# A nanobody against a helix-turn-helix domain, substitution by substitution

A lone cysteine sits on a loop of our target, flanked by a leucine and a valine. The protein is a helix-turn-helix type 11 domain-containing protein from Denitrovibrio acetiphilus, possibly just one domain of it, and our binder is a nanobody. All structures and binding effects here are model predictions, not experimental findings.

Here is the target: MEKAERNIIVNEYYEPSKPDFMDKKRLAEELCVSTQTIDNFVKSMKFKEEVHYIREKRILRFYYPQIRKDFAPKLASL

And here is the starting nanobody: QVQLQESGGGLVQAGGSLRLSCAASGNIESILSTGWYRQAPGKEREFVAGIFREYTSYADSVKGRFTISRDNAKNTVYLQMNSLKPEDTAVYYCAAFDFYSSRHYWGQGTQVTVSS

A model of the two together, with the target as the first chain:
Amino acid sequence: MEKAERNIIVNEYYEPSKPDFMDKKRLAEELCVSTQTIDNFVKSMKFKEEVHYIREKRILRFYYPQIRKDFAPKLASL
Amino acid sequence: QVQLQESGGGLVQAGGSLRLSCAASGNIESILSTGWYRQAPGKEREFVAGIFREYTSYADSVKGRFTISRDNAKNTVYLQMNSLKPEDTAVYYCAAFDFYSSRHYWGQGTQVTVSS
């Protein structure tokens, strides 16, 4: 029985439901960084308002799809 | 499918040093984030240090004492732990984030024990 890559493949085809907007703690967990690093990315404009996050009073909501797109590796597949 | 293998844990006296290694294998070309986490008995797992692209990141409790680095030729991330304290005692886990699949992969952990 060739379970295509076992249950891992089944998990991957069960599209993980990541929220489009993440708070700072959740984004830090996704990227394996500290929340201070997220703050530094905002301060240095590596993350840009209205592109990668929105500001609601004191709360930042990070738009993960755009962050994923902009920070994904460039695969050399030619 | 990414496999992570930690090594380098052990018993060390307070003030000592250890270097942990996390060797990655498999489909690793889209791994941009690699991090170290630790969990002491009865506590939640906490972030220790990470590399995301060219950026490094540290928990406040280890800043200045621990250094994370990467050897791309060996697909290995290191955690140099200096000035170790008994409160650094934990199982240390390596994790990697694959931007292509949006999945995290974890190693099995390595025990670090710092005696006073």
């Amino acid at each position: 029985m060739e379970k295509a890559e076992r249950n891992i493949i089944v998990n991957e085809y069960y599209e993980p439901s990541k929220p489009d907007f993440m708070d700072k703690k959740r984004l830090a967990e996704e990227l394996c960084v500290s929340t201070q690093t997220i703050d530094n990315f905002v301060k240095s404009m590596k993350f840009k308002e209205e592109v990668h996050y929105i500001r609601e009073k004191r709360i930042l909501r990070f738009y993960y799809p755009q962050i994923r797109k902009d920070f994904a590796p460039k695969l050399a597949s030619l | 499918q990414v496999q992570l293998q930690e090594s380098g844990g052990g018993l060390v006296q307070a003030g000592g040093s250890l270097r942990l290694s996390c060797a990655a294998s498999g489909n690793i070309e889209s791994i941009l984030s690699t991090g170290w986490y630790r969990q002491a008995p009865g506590k939640e797992r906490e972030f220790v240090a990470g590399i995301f692209r060219e950026y490094t990141s540290y928990a406040d409790s280890v800043k200045g004492r621990f250094t994370i680095s990467r050897d791309n030729a060996k697909n290995t991330v290191y955690l140099q732990m200096n000035s170790l304290k008994p409160e650094d005692t934990a199982v240390y886990y390596c994790a990697a984030f694959d931007f292509y699949s949006s999945r995290h992969y974890w190693g099995q952990g390595t025990q670090v024990t710092v005696s006073s």

Numbering runs sequentially along each chain, with no antibody scheme. At the outset, the nanobody's CDR1 and framework meet the target's Cys32, CDR2 covers the neighbouring Leu31 and Val33 along with Phe41 and Phe71, and CDR3 reaches Lys18, Glu30 and Arg68. Every substitution is in the nanobody, and each variant is built on the running best and compared with it.

## 1. p.Tyr55Val/p.Tyr100Val

Replacing these two tyrosines is predicted to weaken binding, so we keep the starting design. In CDR2, Tyr55 lies against the target's Phe41 and Lys46, while in CDR3, Tyr100 hydrogen-bonds through its backbone to the target's Arg68. The variant has no reliable pose. Valine may be too short at one position or may distort the loop at the other, and we cannot separate the two.

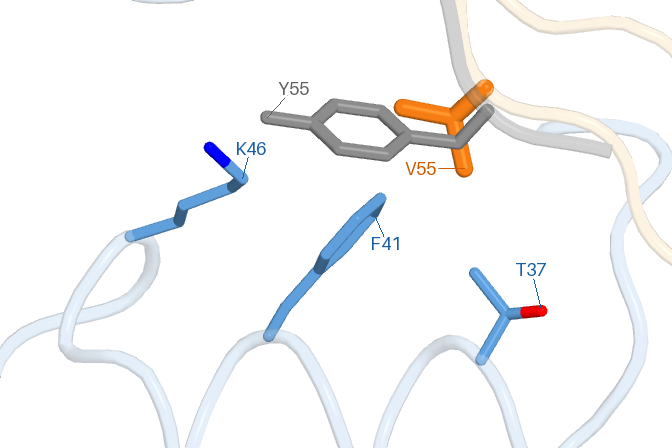
Position 55 in p.Tyr55Val, with the old side chain gray, the new one orange and the target's Thr37, Phe41 and Lys46 blue. Only one of the repeated predictions is pictured each time, with dashes for its possible hydrogen bonds; the description keeps to bonds found in a majority of the models.

## 2. p.Gly35Arg

With arginine at this CDR1 position, predicted affinity falls, and the starting design stays. Gly35 only grazes the target's Cys32, and the variant cannot be placed with confidence. A glycine so close to the target may mark a spot with no room for a long, charged side chain.

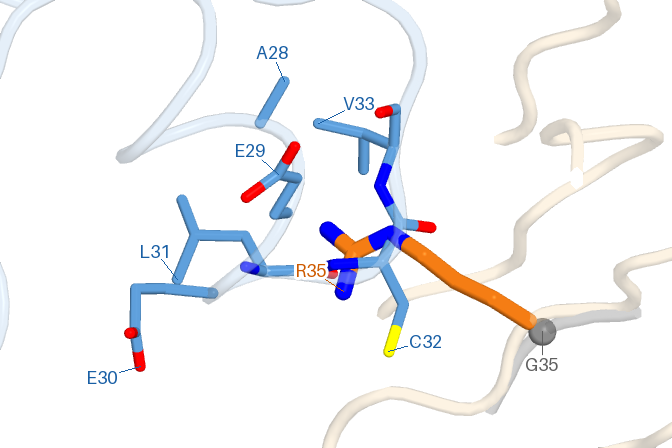
The p.Gly35Arg variant laid onto the earlier pose, beside target residues Ala28 to Val33.

## 3. p.Phe97Leu

This CDR3 substitution is predicted to strengthen binding greatly, and it becomes the running best. Phe97 skims the target's Glu30, Leu31, Cys32 and Tyr64 without settling on any of them. Leu97 packs directly against the target's Leu31. The smaller, more flexible side chain probably fits where a rigid ring sits awkwardly.

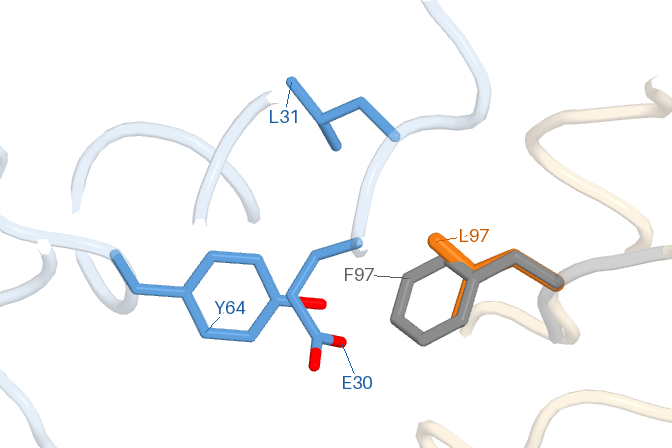
The p.Phe97Leu site, with the old binder laid onto the new pose, near the target's Glu30, Leu31 and Tyr64.

## 4. p.Glu29Leu/p.Tyr55Ile

The pair scores far below the running best and is dropped. The nanobody's Glu29, in CDR1, only brushes the target's Leu75 and Ala76, whereas Tyr55 rests on the target's Phe41 and Lys46. No dependable pose emerges. We have now twice lost ground on exchanging Tyr55 for a branched aliphatic residue, which suggests its ring is useful, though another substitution comes along each time.

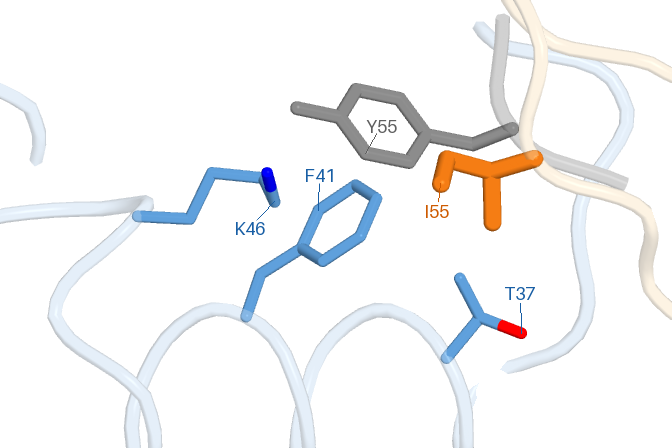
Position 55 in p.Tyr55Ile, with the target's Thr37, Phe41 and Lys46.

## 5. p.Ser30Glu/p.Phe52Tyr

The modelled interface deteriorates sharply, so neither substitution is kept. Ser30 of CDR1 sits at the fringe, just reaching the target's Pro73. Phe52 of CDR2 occupies a hydrophobic patch formed by the target's Leu31, Val33, Phe41 and Phe71. The variant's pose is uncertain. Burying a hydroxyl in that patch could be costly, but the new charge at position 30 may also be responsible.

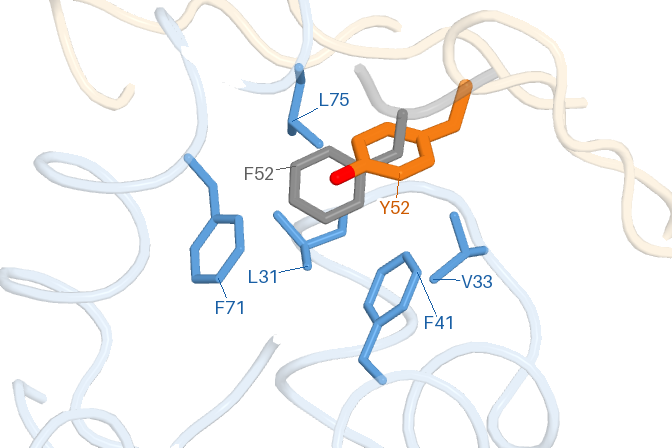
Position 52 in p.Phe52Tyr, among the target's Leu31, Val33, Phe41, Phe71 and Leu75.

## 6. p.Phe52Gly

Removing this side chain is predicted to impair binding severely, and we keep Phe52. With glycine, nothing is left to cover the target's Leu31, Val33, Phe41 and Phe71, and no convincing complex forms. Since this substitution comes alone, we can reasonably infer that the patch needs nonpolar bulk from position 52.

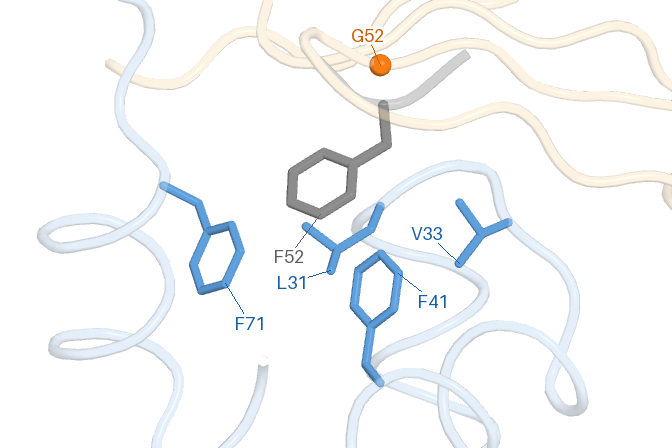
The p.Phe52Gly variant laid onto the earlier pose, facing the target's Leu31, Val33, Phe41 and Phe71.

## 7. p.His104Met

Predicted affinity falls steeply, and the histidine stays. From CDR3, His104 packs against the target's Glu30 and hydrogen-bonds to its backbone. The methionine variant lacks a trustworthy pose. Its side chain cannot donate a hydrogen bond, which probably makes it a poor match for this polar edge of the site.

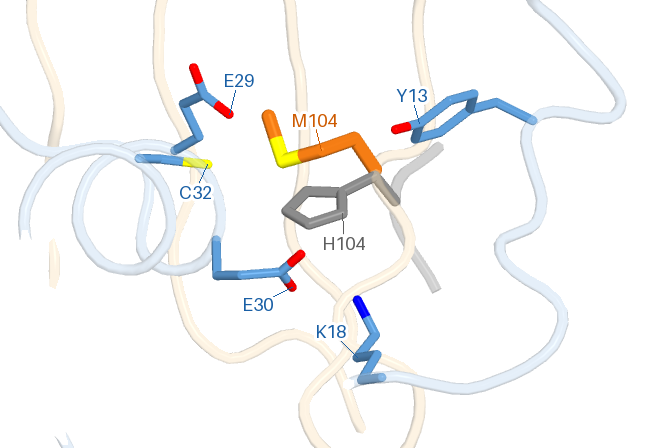
The p.His104Met variant laid onto the earlier pose, near the target's Lys18, Glu29, Glu30 and Cys32.

## 8. p.Glu29Tyr

This variant scores about level with the running best and is not carried forward. Like the glutamate, Tyr29 makes only glancing contact with the target's Leu75 and Ala76. Elsewhere, the nanobody's Leu97 loses its packing on the target's Leu31, without an evident net cost. Position 29 seems peripheral, since trading a charge for a ring changes so little.

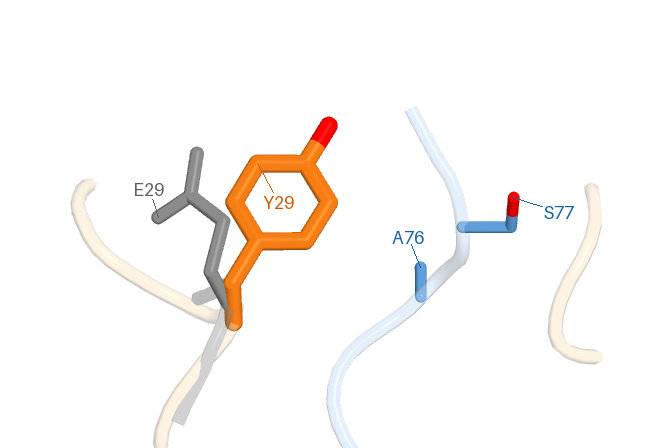
Position 29 in p.Glu29Tyr, beside the target's Ala76 and Ser77.

## 9. p.Ser57Thr

One added methyl group in CDR2 is predicted to weaken binding drastically, so we retain serine. Ser57 packs against the target's Val33 and Thr37, and hydrogen-bonds to the side chain and backbone of the target's Ser34 and to Thr37. With threonine, the pose becomes unreliable. The hydroxyl is still there, so the likely trouble is that the extra bulk crowds a tight network of bonds.

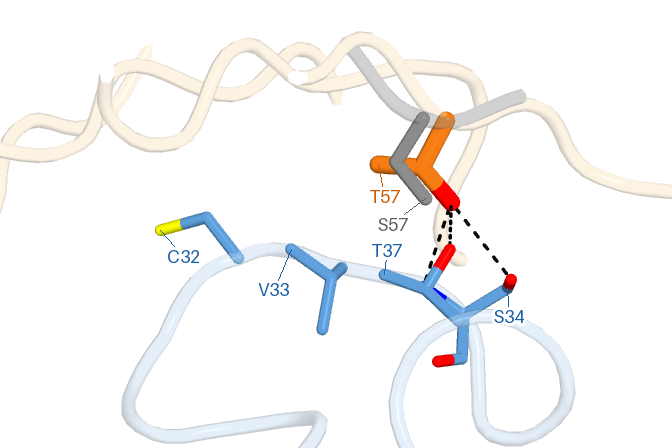
Position 57 in p.Ser57Thr, with the target's Cys32, Val33, Ser34 and Thr37.

## 10. p.Phe52Trp

The larger ring scores far below the running best and is set aside. Trp52 keeps the phenylalanine's contacts with the target's Leu31, Val33, Phe41 and Phe71, and also reaches the target's Phe47. However, the nanobody's Ser33 no longer packs on the target's Cys32, nor its Ser57 on the target's Thr37. Tryptophan may overfill the patch and push its neighbours away.

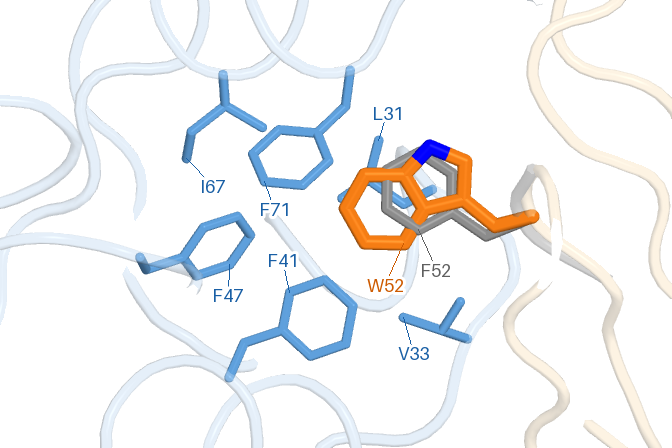
Position 52 in p.Phe52Trp, among the target's Leu31, Val33, Phe41, Phe47, Ile67 and Phe71.

## 11. p.Thr34Ile

Predicted affinity is essentially unchanged, and so the running best stands. Threonine and isoleucine at this CDR1 position both make only marginal contact with the target's Cys32. Added hydrophobicity presumably earns little when the side chain hardly meets the target.

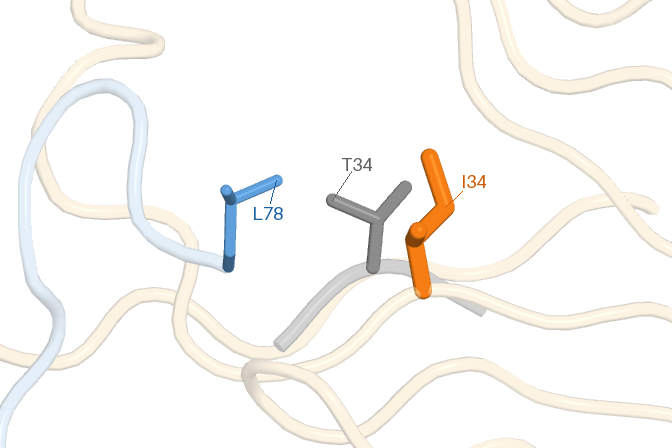
Position 34 in p.Thr34Ile, shown with the target's Leu78.

## 12. p.Arg103Tyr

Tyrosine at this CDR3 position is predicted to impair binding, and we keep the arginine. In the running best, Arg103 scarcely reaches the target's Tyr14, whereas Tyr103 packs on both Tyr14 and Glu15 of the target. The contacts therefore do not explain the result. One possibility is that a positive charge is useful near this acidic stretch.

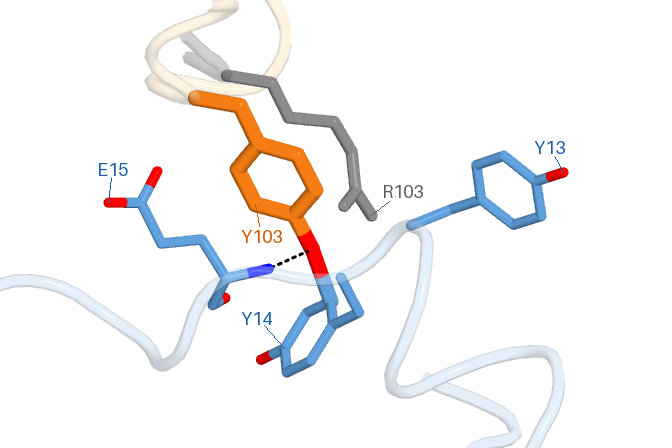
Position 103 in p.Arg103Tyr, beside the target's Tyr13, Tyr14 and Glu15.

## 13. p.Ile31Ser/p.Gly50Lys

Together these substitutions make the modelled interface deteriorate badly, and both are discarded. Ile31 of CDR1 has no lasting contact with the target, and Gly50 of CDR2 lightly touches the target's Cys32. The variant finds no well-defined pose. Lysine may crowd the cysteine loop, as we suspected for arginine at position 35, although losing Ile31 could also unsettle CDR1.

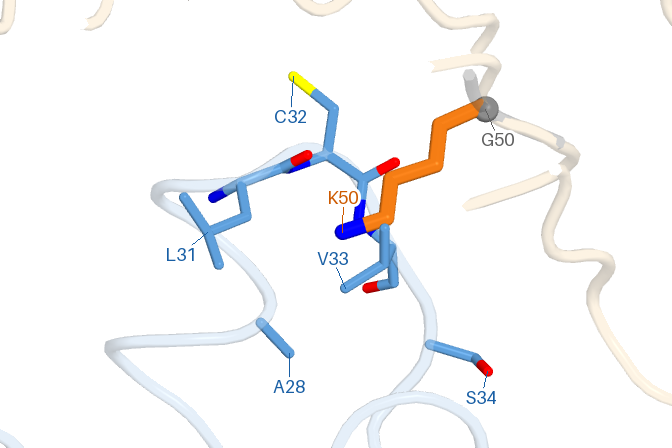
The variant containing p.Gly50Lys laid onto the earlier pose, near the target's Leu31, Cys32, Val33 and Ser34.

## 14. p.Ser57His

Predicted affinity falls a long way, so serine again stays. Histidine can form hydrogen bonds, but the variant has no credible pose in which to replace those from Ser57 to the target's Ser34 and Thr37. Taken with threonine, this suggests that the position needs a very small side chain as well as a polar one.

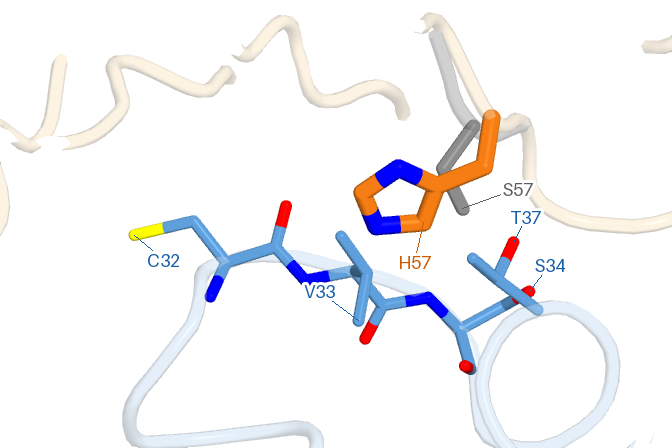
The p.Ser57His variant laid onto the earlier pose, against the target's Cys32, Val33, Ser34 and Thr37.

## 15. p.Ser30Asn/p.Phe99Ala

This pair is predicted to improve binding, and it joins Leu97 in the new running best. Asn30 in CDR1 only brushes the target's Pro73, as serine does. In CDR3, Phe99 packs on the target's Arg68, Ala72 and Pro73. Ala99 packs only on Ala72 but preserves the backbone hydrogen bond to Arg68.

The surroundings shift too. The nanobody's Leu32 gains packing on the target's Arg68 and Phe71, and its framework Tyr37 on the target's Cys32. Meanwhile, its Ser57 stops packing on the target's Thr37, and its Ser102 loses packing on the target's Lys18 and a hydrogen bond to Arg68. Removing the ring may let CDR1 settle closer, but neither substitution is tested alone, so the credit belongs to the pair.

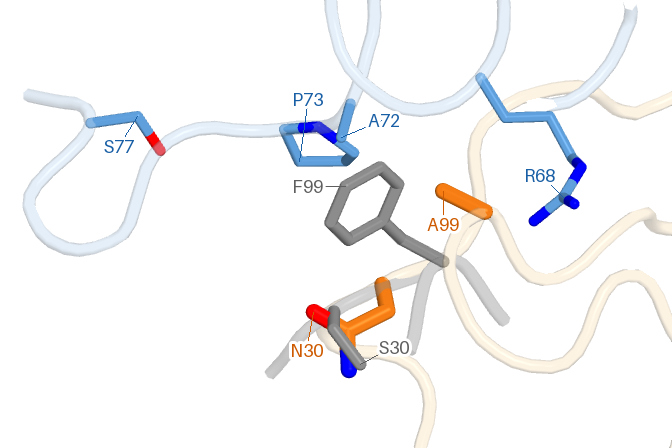
The p.Ser30Asn/p.Phe99Ala sites, with the target's Arg68, Ala72, Pro73 and Ser77.

## 16. p.Phe52Ile

With isoleucine, the modelled interface improves, and we carry it forward. Ile52 meets the same target residues as phenylalanine: Leu31, Val33, Phe41 and Phe71. The only other difference is that the nanobody's Ser33 stops packing on the target's Cys32, so the contacts alone do not explain the gain. A compact, branched hydrophobe may simply fit better, filling space that glycine leaves empty without the bulk of a ring.

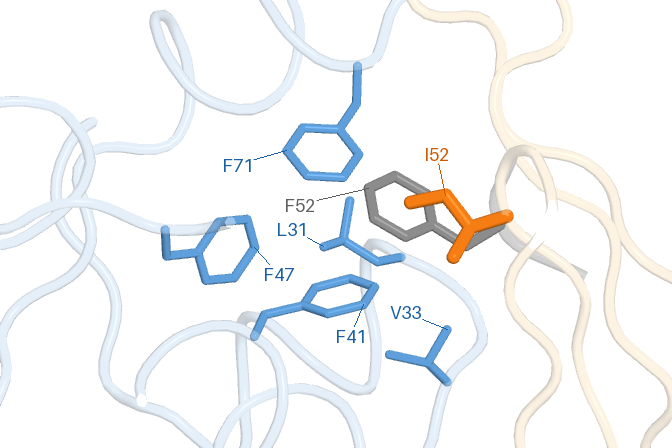
Position 52 in p.Phe52Ile, among the target's Leu31, Val33, Phe41, Phe47 and Phe71.

## What this target wants from a binder

The best design overall carries p.Ser30Asn/p.Phe52Ile/p.Phe97Leu/p.Phe99Ala. It is predicted to bind far better than the starting nanobody, and its interface is modelled with confidence.

Its sequence is: QVQLQESGGGLVQAGGSLRLSCAASGNIENILSTGWYRQAPGKEREFVAGIIREYTSYADSVKGRFTISRDNAKNTVYLQMNSLKPEDTAVYYCAALDAYSSRHYWGQGTQVTVSS

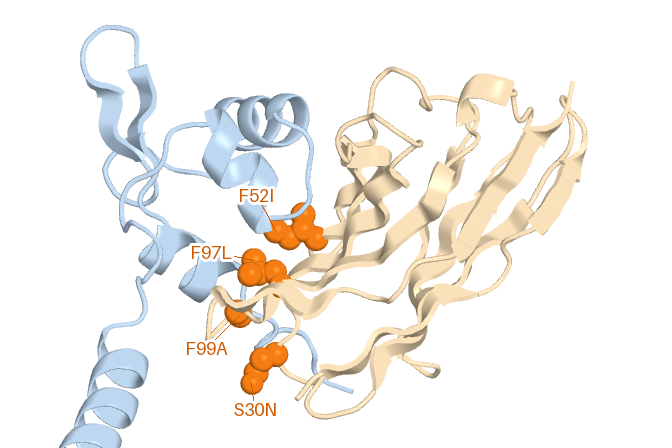
The final complex, with the target pale blue, the nanobody pale orange and the side chains that differ from the start as orange spheres.

The predictions favor medium-sized aliphatic side chains at the hydrophobic centre: Ile52 on the target's Leu31, Val33, Phe41 and Phe71, and Leu97 on its Leu31. Alanine suffices at position 99, at least alongside Asn30, with its backbone bonded to the target's Arg68 and the nanobody's Leu32 packing nearby. The nanobody's Phe47, never varied, covers the target's Cys32 to Ser34, and Tyr55 seems worth keeping against the target's Phe41 and Lys46.

Around that centre, the predictions favor precise polar partners: a small Ser57 for the target's Ser34 and Thr37, and His104 for the target's Glu30 backbone and, in the final model, its Lys18. Nanobody positions 29 and 34 appear tolerant but offer no gain with the residues tried.

The predictions argue against emptying or overfilling position 52, enlarging Ser57, and replacing His104 with methionine or Arg103 with tyrosine. They also warn against long, charged side chains beside the target's cysteine, at position 35 and possibly 50. On this target, a close fit appears to count for more than a large side chain.